The target is a nonstructural protein from an unclassified member of the Microviridae.

Target sequence, possibly a single domain: MFLYSIYDKRACEFSFPVVLKNDSVAIRWFENSVNQLPAQNYFDYELHEVGAWDSETGITAVNRRVIEVQREEK

Starting nanobody, numbered sequentially along the chain: EVQLQASGGGLVQAGGSLRLSCAASRSLSSDDNLGWYRQAPGKQRELVASILGDSFTYYPDSVKGRFAISRDNAENTVYLQMNSLKPEDTAVYYCNTIDEDGNLFWGQGTQVTVSS

The two are predicted to dock like this:
């Protein structure tokens, strides 16, 4: 499994990571999370993969990969 | 699919301590994303503690050094130790889990009231 985090570009902060199966699940989690925020600035947030997770050994990799989340706003 | 029950809230004077408990209806594993949130009247629910695995923890600056999250897998329970409580810590406290499919489960809240 993988670690995912939401980056807040205004605060310059990553959320505490969550363990999720794959990018598709992470995108769903990201969209649900950002849609509940009072600020309507979708572009203030980024979804990142930040590592890999194994249930027996814990964090097995530390990395940073921005995940494209398709949102068309003008 | 999972039921969560938070308890241990109450009225306490500033500077006091409380320990919250959250019992889960199923076995918790190191894959379970566990956290405590709070919501004061008229405010958004905010994260106050998270734990990943057995010992990787996070706290926002507002509670860092005062709050401690822990878990007991044998009891299927998550704890929040709250020390040096302030009136601004007054809120309903919720535990939650996020499964590997991104499904969010919330417990019933427990009221914490800190008097000055």
């Amino acid at each position: 499994m993988f670690l995912y985090s939401i980056y807040d570009k205004r605060a310059c902060e990553f959320s505490f990571p969550v363990v999720l199966k794959n990018d598709s699940v992470a995108i769903r989690w990201f969209e649900n999370s950002v849609n509940q925020l009072p600020a309507q600035n979708y572009f203030d947030y980024e979804l990142h993969e930040v590592g890999a997770w194994d249930s027996e050994t814990g964090i097995t990799a530390v990395n940073r990969r921005v995940i494209e989340v398709q949102r068309e706003e003008k | 699919e999972v039921q969560l029950q938070a308890s241990g809230g109450g009225l306490v004077q500033a500077g006091g301590s409380l320990r919250l408990s959250c019992a889960a209806s199923r076995s918790l594993s190191s894959d379970d994303n566990l956290g405590w949130y709070r919501q004061a009247p008229g405010k958004q629910r905010e994260l106050v503690a998270s734990i990943l695995g057995d010992s990787f923890t996070y706290y926002p600056d507002s509670v860092k050094g005062r709050f401690a999250i822990s878990r007991d897998n044998a009891e299927n329970t998550v704890y929040l130790q709250m020390n040096s409580l302030k009136p601004e810590d007054t809120a309903v406290y919720y535990c939650n889990t996020i499964d590997e499919d991104g499904n969010l489960f919330w417990g019933q809240g427990t009221q914490v009231t800190v008097s000055s």

All the structures and binding effects described here are computed predictions, not measurements.

## Mutant 1: S50->G

The mutation S50->G, in CDR2, scores about level with the parent, meaning the best design so far. Serine rests against the target's F16, whereas glycine hardly reaches it, and binder E100 also stops packing on target K21. Neither loss appears costly, but with no gain the parent keeps S50.

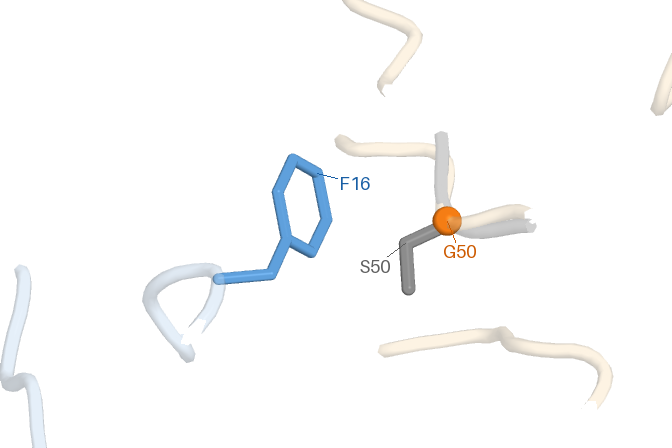
S50->G beside target F16, with the old side chain in gray, the new residue in orange and the target in blue. These views use one predicted model apiece and draw its polar contacts as dashes; a bond that most other predictions lack is treated as absent in the text.

## Mutant 2: G102->Y

With G102->Y in CDR3, the nanobody is predicted to bind more weakly. Glycine only grazes target L20 and V25, and the tyrosine mutant cannot be placed reliably. There may be too little room for a ring, and G102 stays.

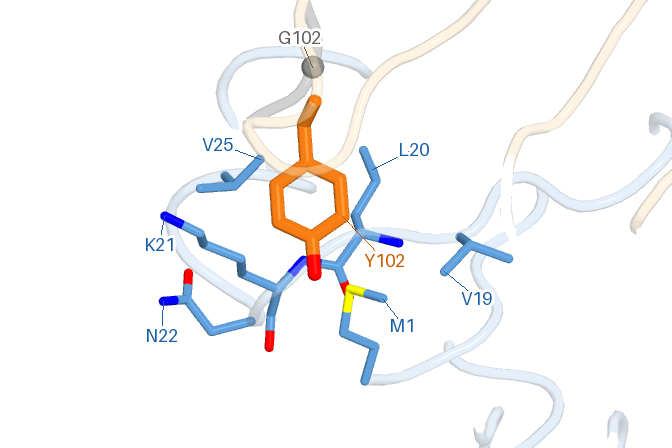
G102->Y laid onto the parent's pose, near target V19, L20, K21 and V25.

## Mutant 3: T57->F

T57->F, in CDR2, leaves predicted binding essentially unchanged. Threonine and phenylalanine both merely brush target F16, so the larger side chain adds no real packing. The mutation is not kept.

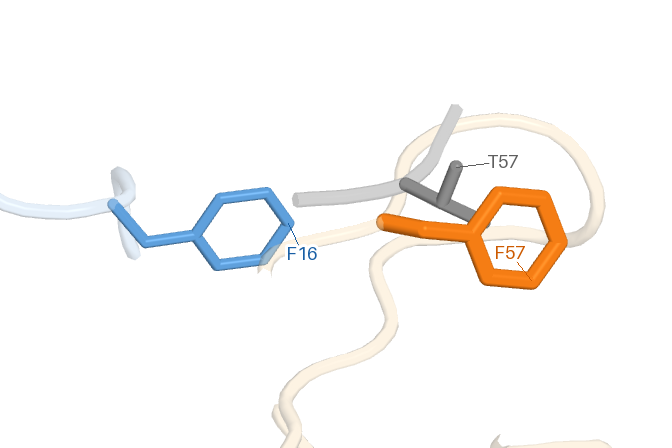
T57->F beside target F16.

## Mutant 4: I51->Y

The CDR2 mutant I51->Y scores below the parent and is dropped. Isoleucine has little contact with target F16, and the mutant's pose is uncertain, so contacts do not explain the loss. This position usually faces into a nanobody's own fold, where tyrosine may fit poorly.

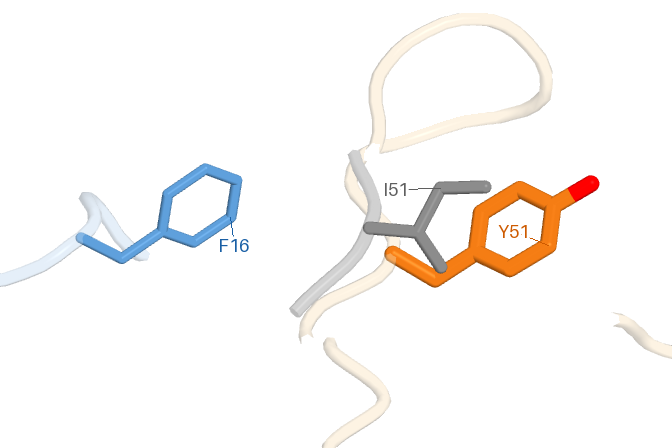
I51->Y near target F16.

## Mutant 5: S30->F

S30->F, in CDR1, is predicted to bind more tightly. Serine's hydrogen bond to the backbone of target S55 gives way to a ring lying against target W53, S55 and G58. Meanwhile, binder D31 gains its own hydrogen bond to that S55. The benefit probably comes from burying more surface while the target's loop still has a polar partner. F30 is carried forward.

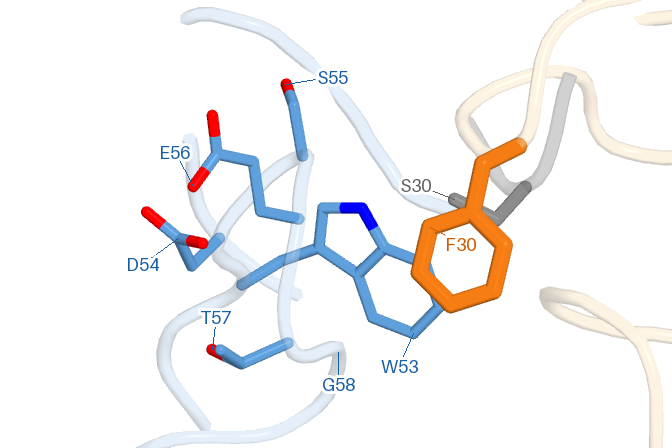
S30->F beside the target stretch from W53 to G58.

## Mutant 6: I51->F

I51->F scores far below the new parent. The isoleucine in CDR2 still only skims target F16, and no dependable pose emerges with phenylalanine. Since both aromatic replacements lose ground, ring bulk is a likelier cause than tyrosine's hydroxyl. I51 remains.

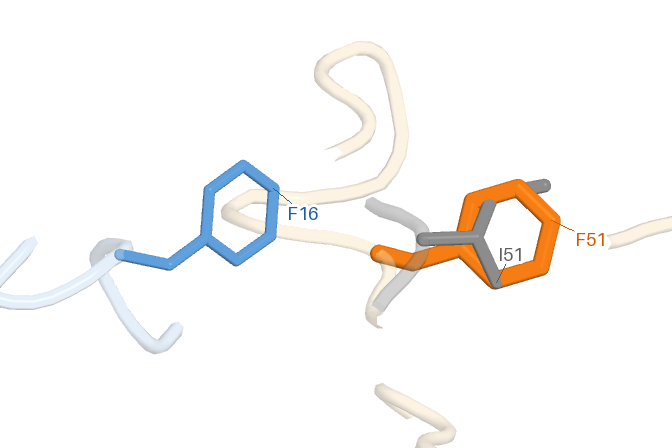
I51->F superimposed on the parent's pose, with target F16.

## Mutant 7: N33->Q

In CDR1, N33->Q scores above the parent. Asparagine packs against target V18 and V19 and hydrogen-bonds to the V19 backbone. Glutamine, one methylene longer, bonds instead to the backbone of target F16 and P17 and lies against F16 and V18. Binder I98 also comes into contact with V18. The extra reach seems to bring the amide to better-placed partners, and Q33 joins F30 in the parent.

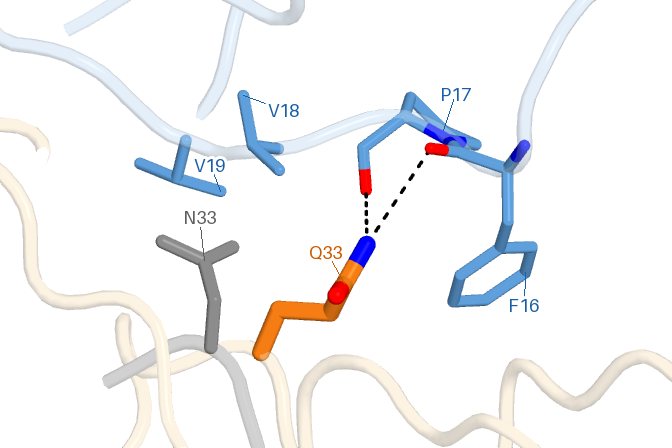
N33->Q along target F16, P17, V18 and V19.

## Mutant 8: L52->A

The L52->A mutant, altered in CDR2, is predicted to bind much more weakly. Leucine covers a hydrophobic patch formed by target F16, P17 and W53. The alanine complex cannot be modelled with confidence, but a lone methyl group would presumably leave much of that patch bare. L52 is retained.

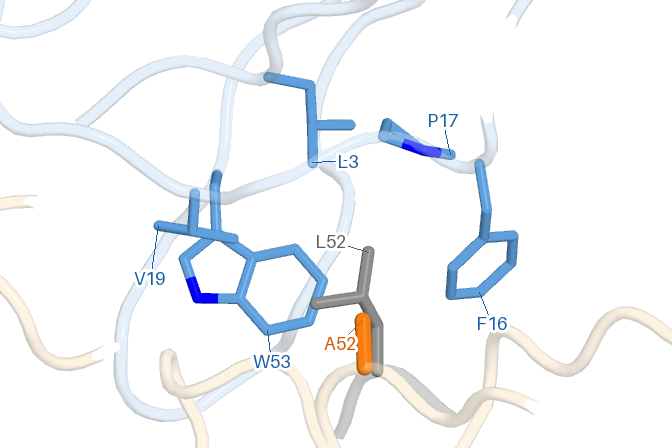
L52->A laid onto the parent's pose, among target L3, F16, P17, V19 and W53.

## Mutant 9: F30->W

F30->W, in CDR1, scores far below the parent. Phenylalanine by now nestles against target W53, S55, T57 and G58, while tryptophan makes only glancing contact with W53 and S55. Binder D31 picks up packing on target V19 but loses its hydrogen bond to target S55, and binder Q33 loses its bond to the target F16 backbone. The larger ring apparently unsettles the neighboring loop residues, so F30 stays.

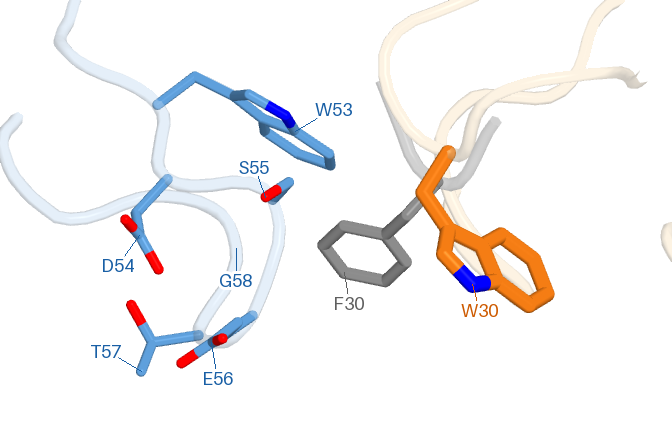
F30->W beside target W53, S55, T57 and G58.

## Mutant 10: G102->R

With G102->R, the nanobody is predicted to bind far more weakly. This CDR3 glycine lies at the edge of contact with target L20, V25 and W29, and arginine yields no trustworthy pose. Its charge may suit these nonpolar neighbors badly, though crowding would better account for tyrosine's loss as well. The parent keeps glycine.

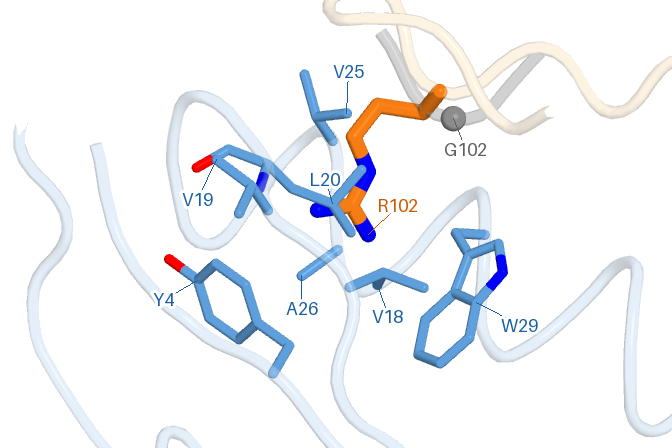
G102->R superimposed on the parent's pose, near target L20, V25 and W29.

## Mutant 11: Y58->I

The CDR2 mutation Y58->I scores far below the parent and is discarded. Tyrosine leans on target F16, while the isoleucine mutant has no reliable placement. A branched aliphatic chain probably cannot reproduce the contact between two aromatic rings.

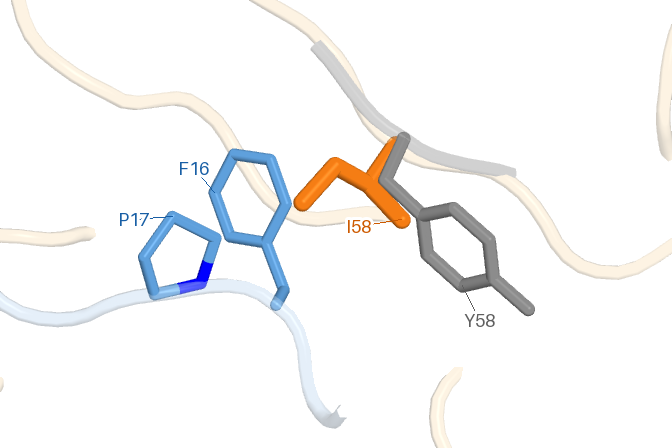
Y58->I laid onto the parent's pose, beside target F16 and P17.

## Mutant 12: Q33->P

Q33->P is predicted to bind much more weakly. Proline still touches target F16 and V18, but it has no donor for the hydrogen bonds to the F16 and P17 backbone. Binder F30 also loses contact with target T57. The missing bonds are a likely cause, and proline's rigid ring may strain CDR1 too. Q33 is kept.

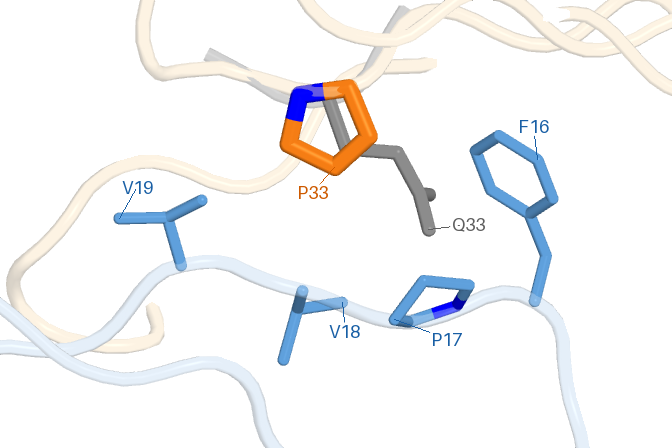
Q33->P along target F16, P17, V18 and V19.

## Mutant 13: G53->N

In CDR2, G53->N scores far below the parent and is set aside. The binder's glycine scarcely meets the target's W53, and the mutant's pose is unresolved, so contacts offer little explanation. The loop may need either glycine's small size or its unusual backbone freedom.

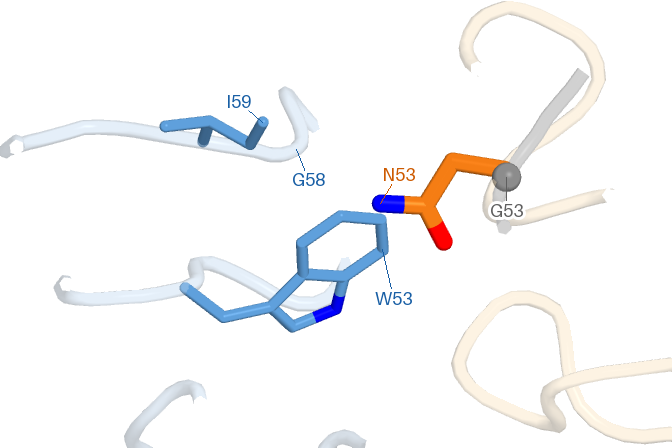
G53->N superimposed on the parent's pose, near target W53, G58 and I59.

## Mutant 14: Q33->I

The Q33->I mutant is predicted to bind far more weakly. Glutamine both packs and hydrogen-bonds along target F16 to V18, whereas isoleucine gives no convincing pose. Like proline, it has a nonpolar side chain, which supports the idea that this CDR1 position needs to bond to the target's backbone. Glutamine stays.

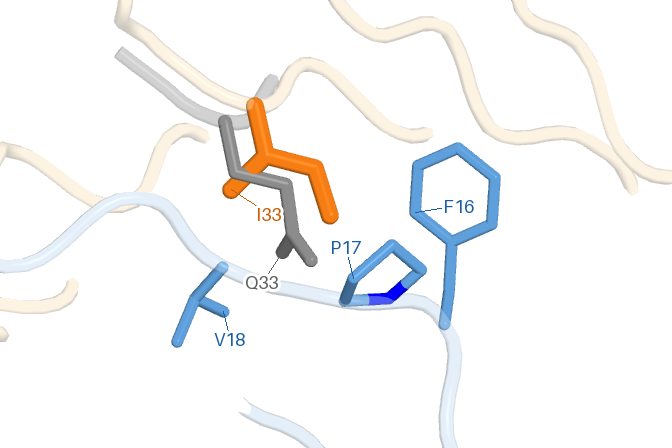
Q33->I beside target F16, P17 and V18.

## Mutant 15: L52->V

L52->V scores below the parent, which keeps its CDR2 leucine. Valine preserves the contacts with target F16 and W53 but no longer reaches P17. The penalty is milder than alanine's, suggesting that it matters how much of the patch the side chain covers.

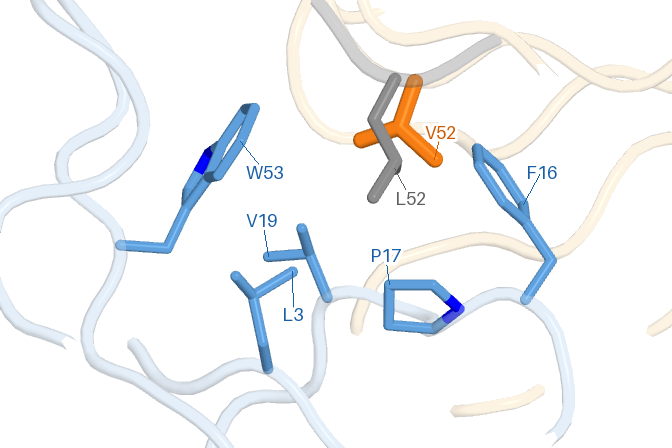
L52->V among target L3, F16, P17, V19 and W53.

## Mutant 16: S50->G

Made in the parent carrying F30 and Q33, S50->G is predicted to bind more tightly and is kept. As before, serine's packing on target F16 dwindles to a faint touch, which does not explain a gain. This time, however, binder E100 does not lose its contact with target K21. Perhaps removing the side chain lets CDR2 settle around the altered interface. A mutation that is neutral in one background can help in another.

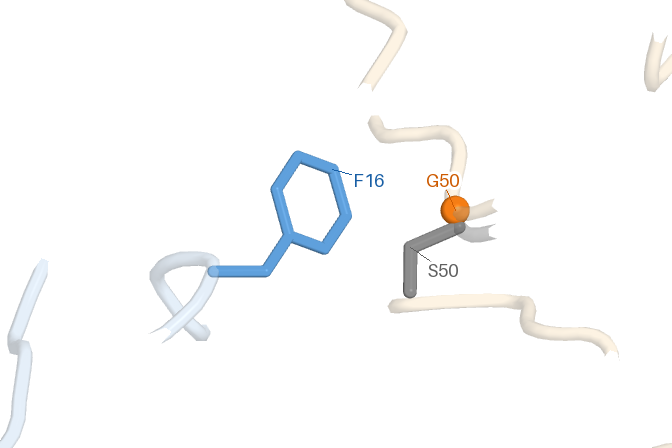
S50->G beside target F16.

## What the target wants

The best design combines S30->F, N33->Q and S50->G. It scores far above the starting nanobody, and its interface is predicted with moderate confidence.

Final sequence: EVQLQASGGGLVQAGGSLRLSCAASRSLSFDDQLGWYRQAPGKQRELVAGILGDSFTYYPDSVKGRFAISRDNAENTVYLQMNSLKPEDTAVYYCNTIDEDGNLFWGQGTQVTVSS

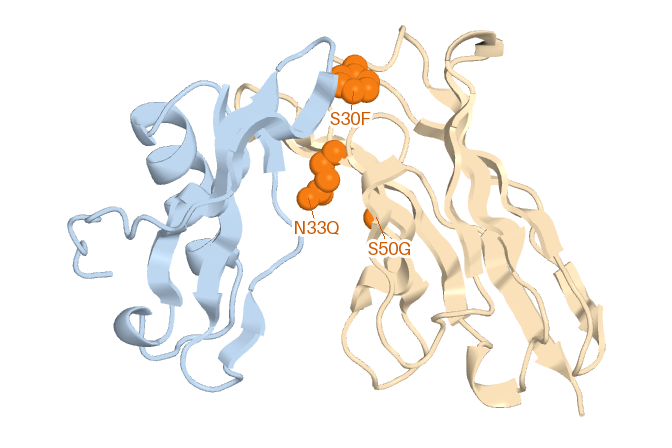
The final complex, with the target in pale blue, the binder in pale orange and the side chains changed from the start as orange spheres.

The predictions favor a binder that surrounds target F16 with hydrophobic side chains: a leucine at 52 that also reaches target P17 and W53, a tyrosine at 58, and F56, which meets target F16, P17 and I59 in the final model. In CDR1, they favor phenylalanine at 30 against the target's W53 to G58 stretch, and glutamine at 33 to bond with the backbone of target F16 and P17.

Around this center, binder D31 hydrogen-bonds to target W53 and S55, and binder I98 rests on target V18. Target K21 forms a backbone hydrogen bond with binder E100 and a salt bridge with binder D101. None of these binder residues, nor F56, is mutated here, so their value is inferred from the modelled contacts alone.

The predictions disfavor shortening binder L52, replacing Y58 with isoleucine, enlarging F30 to tryptophan, or making position 33 nonpolar. They also argue against aromatic rings at binder position 51 and larger residues in place of G53 or G102: a position that hardly contacts the target is not necessarily free to change. Glycine at 50 is favored once F30 and Q33 are in place.